# Shaping a minibinder against a YciI family protein

The binder covers a patch of this Mycobacteriales protein made up of a short helix, neighbouring loops and strand residues, and an arginine-rich stretch near the end of the chain.

Target sequence: MNWYLVLRHDPHPITVDDPLLGQHLTWMRAQHGHGTIVMSGPARDRSTGLYVVRAHSRDDAARVAAEDPLAAHRQARIEIIEWEVHQILGTGPFDVESLRAMGVRRSRPRQGRRR

Starting 82-residue binder: MTREELKEKGIDLLLDFMADVEAEVGGTPEQKYNVAVHALKSMLSIPGLSPEEGEELIEIVDSFTEEEKEEIRKEFEDWLNQ

Modelled complex:
């Protein structure tokens, strides 16, 4: 199983009211839940979505990337880089400096409030 | 699940999606809420629920009053500003 960095270069910024954003977030949550995507997030300038796909081949990673609603419905340019992950920095809480190397997600609303 | 339990799960899911919207683009509390509703409705199935329970959960969320929506937005903002 290889790791692929996917860059989705958006043709224009995503507007917060675009229903495709909700579809993308649902799709992304499913990929994280299956372990297909291990980390994800936008570039700070919002021009590019970045995520890491676990796949057996570049073609398999490309099939995953093509199913992203923001790619499928907006003519985004997809770039795929097979990379060797040498380090994932440390532990620690969700914060800006920790995001660069951690596989741990930010805490969630109602985390610890269970019924 | 009871209707009250489905309501609480719906609120949990909305808050969770609002956190995703915040991380992805930000936005006003109203915008984050509205996108979270769209995301919830885009789910093919809701883990741990039958299809009928999922449809009931969505109906509950769709019937939230403006007061209920405001309470959810406030709960999110309180969490965000911790």
């Amino acid at each position: 199983m290889n790791w692929y960095l996917v860059l989705r270069h958006d043709p224009h910024p995503i507007t917060v009211d675009d229903p495709l954003l909700g579809q993308h977030l649902t799709w992304m949550r499913a990929q994280h839940g299956h372990g297909t995507i291990v980390m994800s997030g936008p570039a700070r300038d919002r021009s590019t979505g970045l995520y890491v796909v676990r796949a057996h081949s570049r073609d398999d990673a490309a099939r995953v990337a093509a199913e992203d609603p923001l790619a499928a419905h907006r003519q985004a340019r997809i770039e795929i880089i097979e990379w060797e992950v040498h380090q994932i920095l440390g532990t620690g809480p969700f914060d800006v400096e920790s995001l660069r190397a951690m596989g741990v997600r930010r805490s969630r609303p109602r985390q610890g409030r269970r019924r | 699940m009871t209707r009250e339990e489905l309501k609480e799960k719906g609120i949990d899911l909305l808050l969770d999606f609002m956190a995703d919207v915040e991380a992805e683009v930000g936005g006003t509390p109203e915008q984050k809420y509205n996108v979270a509703v769209h995301a919830l409705k885009s789910m093919l199935s809701i883990p741990g629920l039958s299809p009928e329970e999922g449809e009931e959960l969505i109906e509950i969320v769709d019937s939230f009053t403006e007061e209920e929506k405001e309470e959810i937005r406030k709960e999110f903002e309180d969490w965000l500003n911790q």

Every structure and outcome here is a computer prediction, untested by experiment. Each round applies one or more swaps to the working design, the best binder so far, and is judged against it.

## 1. What does reversing two charges with E24K/E75K do?

The pair underperforms in silico. Binder E24, in helix 1, lay against target L21 and P42, while E75, in helix 4, formed salt bridges with target R110 and R113. The variant cannot be placed reliably. Repulsion between lysine and arginine is a plausible cause, though neither swap is tested alone.

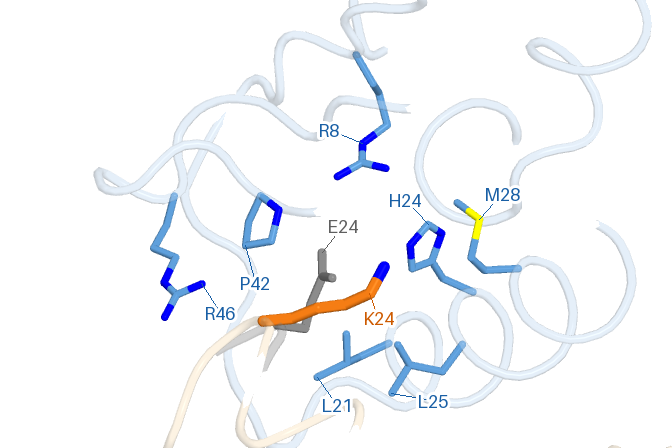
E24K overlaid on the earlier pose near target L21, P42 and R46, with the old side chain gray, the new one orange and target residues blue. Here and below, any dashes link polar atoms that lie close in one sampled model; the discussion ignores those that don't recur across predictions.

## 2. How does D12A/D20N/Q31V fare?

It is predicted to bind worse. In helix 1, binder D12 paired with target R110, and D20 with R29 and R108; in helix 2, Q31 touched target V16. No dependable pose emerges, perhaps because alanine and asparagine cannot form those salt bridges.

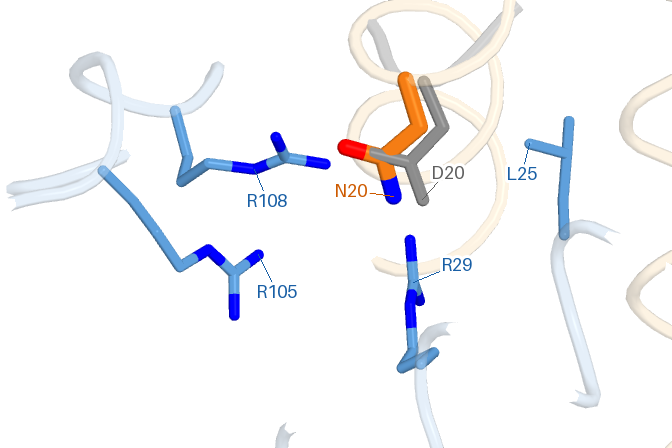
D20N overlaid on the earlier pose near target L25, R29 and R108.

## 3. What follows from E8K/A39M?

The predicted effect is large and positive, and this becomes the working design. Binder M39, in helix 2, keeps alanine's contact with target G22 and reaches L25, but loses a backbone hydrogen bond to T26. In helix 1, K8 gives up the salt bridges to target R110 and R113, and binder I11 and L15 leave R110. Methionine may add useful nonpolar contact, but with so much lost, the contacts do not readily explain the gain.

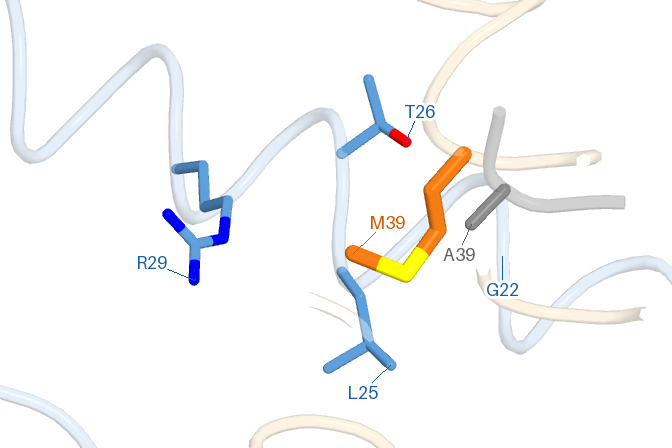
A39M beside target G22, L25 and T26.

## 4. Where does V25R/Q31V/Q82I lead?

This variant is expected to be a much weaker binder. Binder V25, in helix 1, nestled among target I14, V16 and L21, and Q31 also met V16; terminal Q82 had no lasting contact. The pose becomes uncertain. A long, charged arginine probably suits that nonpolar cluster poorly, although Q31V could also be responsible.

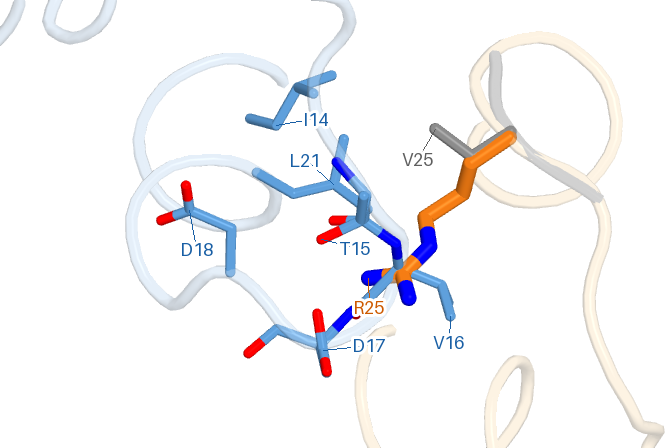
V25R overlaid on the earlier pose near target I14, V16 and L21.

## 5. What about E4D/M43Y?

The design underperforms in silico. Binder position 4, in helix 1, has no regular target contact either way. In the loop after helix 2, M43 only grazed target T26, whereas tyrosine rests against it. That fuller contact does not explain the decline.

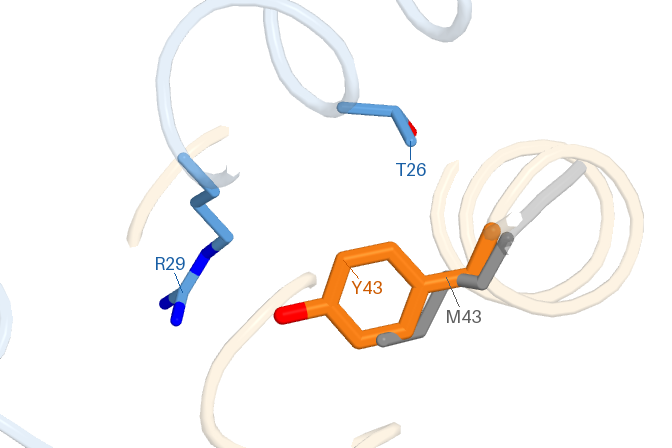
M43Y beside target T26 and R29.

## 6. What happens with Q31K alone?

Predicted binding is far worse. Binder Q31 sat against target V16, and with lysine there the complex has no trustworthy pose. This single swap shows that the position is sensitive, possibly because a charge is costly beside a nonpolar side chain.

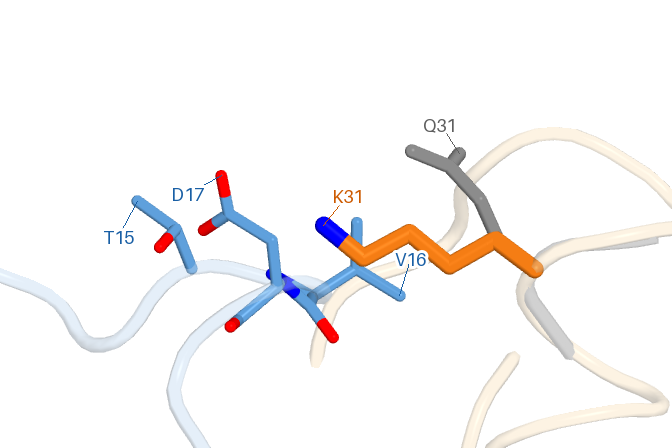
Q31K overlaid on the earlier pose near target T15, V16 and D17.

## 7. How does V35S change things?

The predicted effect is negative. Binder V35, in helix 2, leaned on target L21, while serine only brushes L21 and V16. The binder shifts, gaining contact with target Q23 and T26 as its D20 leaves L25 and its H38 leaves G22. A small polar group seems a poor partner for leucine.

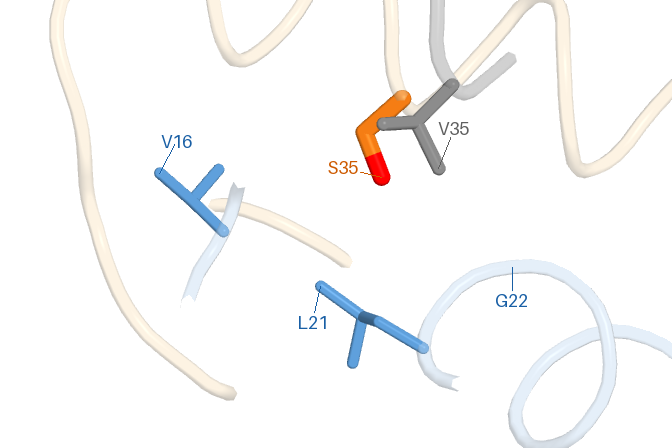
V35S beside target V16, L21 and G22.

## 8. What comes of I11R/A23E/M39E?

The trio underperforms badly in silico. In helix 1, binder I11 had no persistent contact and A23 shared a backbone hydrogen bond with target R46; M39 covered target G22 and L25. No reliable placement is found. Burying glutamate against the target helix may be costly, but any of the three new charges could contribute.

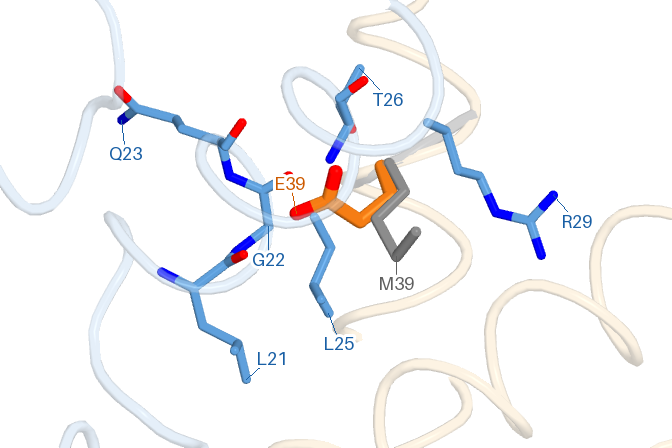
M39E overlaid on the earlier pose near target G22, L25 and T26.

## 9. How do the helix 1 neighbours L15I/D16M perform?

Together they are expected to make a weaker binder. Binder L15 touched target R108, a contact isoleucine loses. D16 had a salt bridge with R108 and a backbone hydrogen bond with target R29, whereas methionine merely skims R29. These arginines likely favor an acidic partner, though the two swaps cannot be separated.

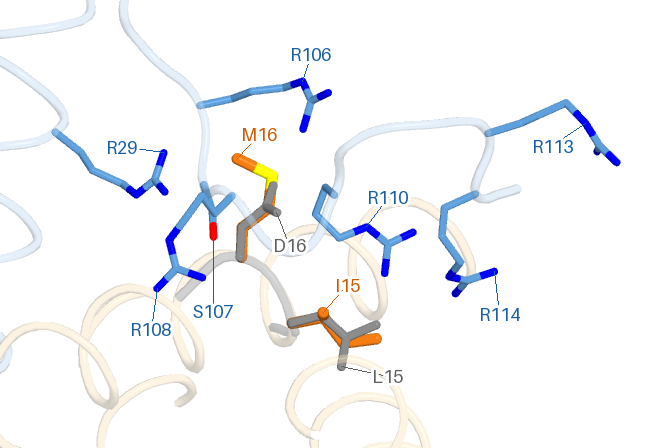
L15I and D16M near target R29, R108 and R110.

## 10. What is the effect of D12E/E24Y/V35A?

Predicted binding is about the same, so the working design stays. Binder Y24 keeps glutamate's contacts with target L21, L25 and R46, extends to I14, H24 and P42, and hydrogen-bonds to R8. However, binder E12 loses a backbone hydrogen bond to target R108, A35 leaves L21, and in the shifted pose W79 leaves R108. Gains and losses may cancel.

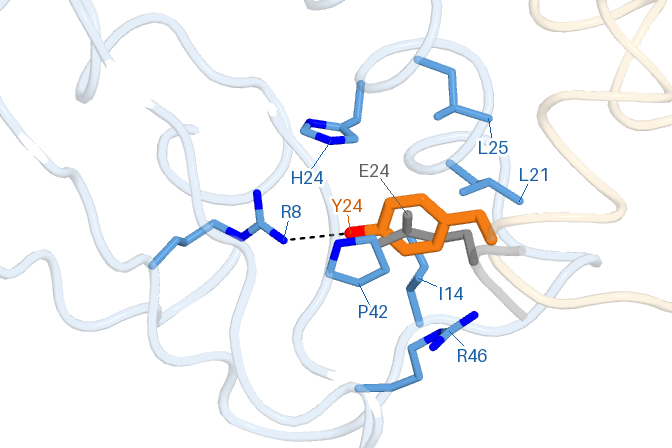
E24Y among target R8, I14, L21, H24, L25, P42 and R46.

## 11. What does E24V/Q82F bring?

The predicted effect is strongly negative. Binder V24 retains the backbone hydrogen bond to target R46 but loses L21 and L25, and binder D16 loses its bond to R29. F82, like glutamine before it, makes no consistent contact. Valine may be too short to reach the target leucines.

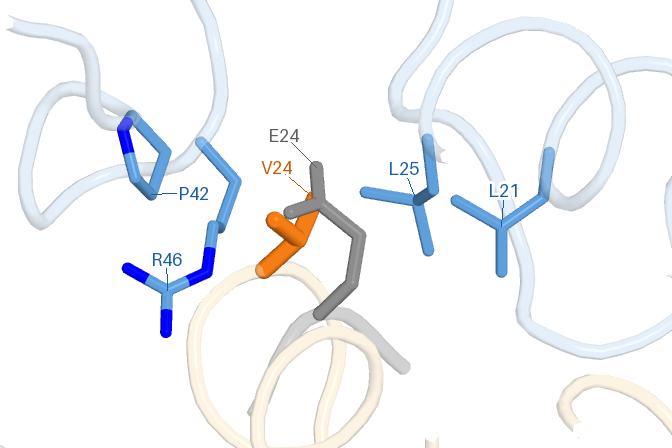
E24V near target L21, L25, P42 and R46.

## 12. How does F17Y/A23L/W79H turn out?

It is predicted to bind worse. In helix 1, binder Y17 meets target R29 as phenylalanine did, and L23 keeps the backbone bond to R46 while adding R108. In helix 4, replacing tryptophan with the smaller histidine trades target R108 for R110. The pose moves, and the contacts single out no cause.

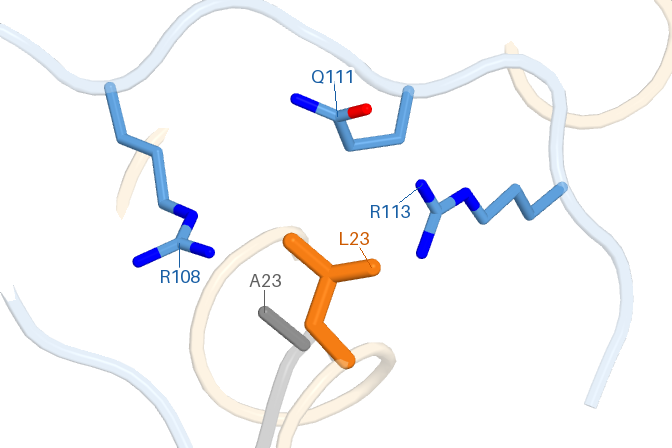
A23L near target R108, Q111 and R113.

## 13. What results from E24S/V35A/M43R?

A much weaker binder is expected. Binder E24 and V35 both touched target L21, and M43 lightly met T26; the variant has no credible pose. Shortening both partners of L21 may leave it uncovered, and the new arginine could be unwelcome near target R29.

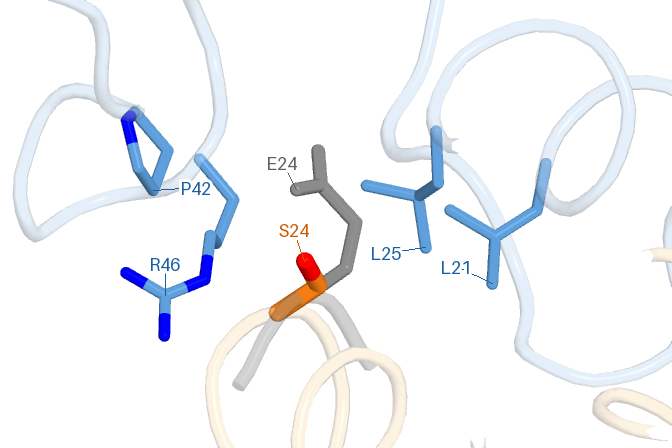
E24S overlaid on the earlier pose near target L21, L25 and R46.

## 14. What happens with K9I/M39A/L44E?

The combination outperforms the working design in silico and replaces it. Binder A39 gives up target L25, keeps G22 and regains the backbone hydrogen bond to T26. Binder F17 now reaches target L25 and T26, while E24 trades L21 and L25 for P42, and D16 loses its bond to R29.

Position 9, in helix 1, and position 44, in a loop, make no stable target contact before or after. They might act through the binder's own fold, but no swap can be credited individually.

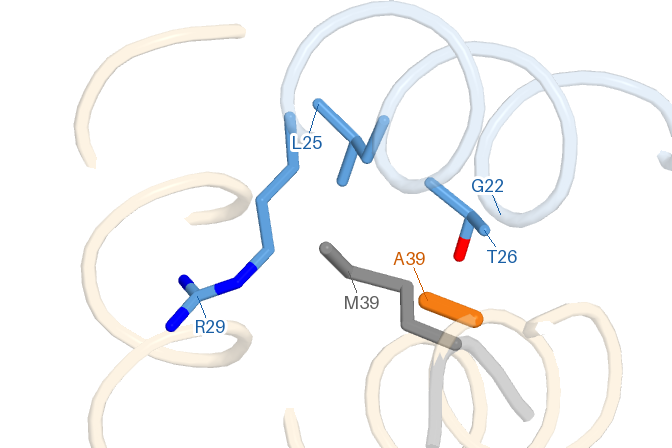
M39A beside target G22, L25 and T26.

## 15. What does K8E do on its own?

The variant is predicted to bind better and becomes the working design. Binder K8 hardly reached target R113, whereas glutamate forms salt bridges with R110 and R113. Binder I11, D12 and L15 also engage R110, though H38 leaves target G22. Opposite charges appear to draw this part of helix 1 toward the arginines, which suggests that round 3 gained despite its lysine.

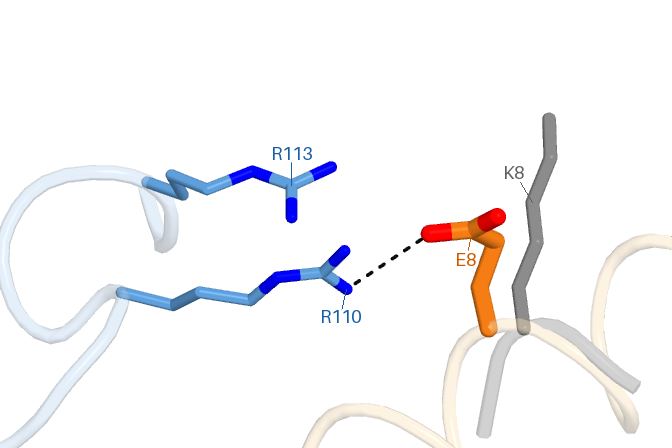
K8E beside target R110 and R113.

## 16. How does L15Q/L40E/F76A fare?

Predicted binding is far worse. Binder L15 and F76, from helices 1 and 4, both pressed against target P109, with L15 also meeting R110; L40, in helix 2, just brushed T26. The pose is now unreliable. Removing three hydrophobic side chains may expose the proline or loosen the binder's core.

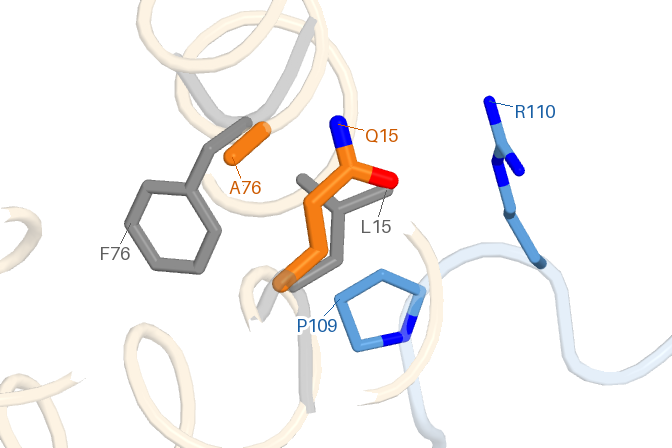
L15Q and F76A overlaid on the earlier pose near target P109 and R110.

## The final design and what the target wants

The best design overall comes from round 15: MTREELKEIGIDLLLDFMADVEAEVGGTPEQKYNVAVHALKSMESIPGLSPEEGEELIEIVDSFTEEEKEEIRKEFEDWLNQ

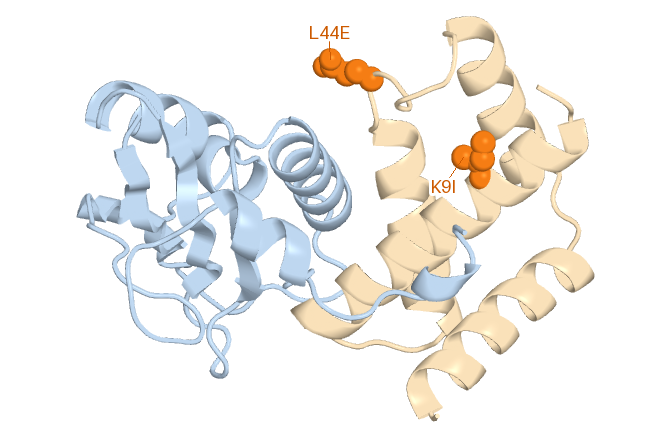
The whole final complex, with the target pale blue, the binder pale orange and side chains that differ from the start shown as orange spheres.

This design has a confidently modelled interface and is predicted to bind far better than the start. With positions 8 and 39 restored, it differs only by K9I/L44E. Neither residue steadily touches the target, so their benefit is presumably indirect.

The predictions favor acidic side chains facing the target's arginines: binder E8, D12 and E75 at R110, and D16 and D20 at R108, with E8 also reaching R113 and D16 reaching R29. They favor hydrophobic cover from binder L15, F76 and W79 around target P109, from F17 over L25 and T26, and from V25 and V35 at L21. Neutral Q31 suits target V16, and small A39 fits against G22 and T26, although methionine is also accommodated. Position 24 seems to need reach without positive charge, as glutamate or tyrosine provides.

Single swaps argue against lysine at binder positions 8 and 31 and serine at 35. Combined swaps suggest, less firmly, avoiding charges at 25 and 39, short side chains at 24, and loss of the acids or hydrophobic groups that hold the target's arginine-rich stretch.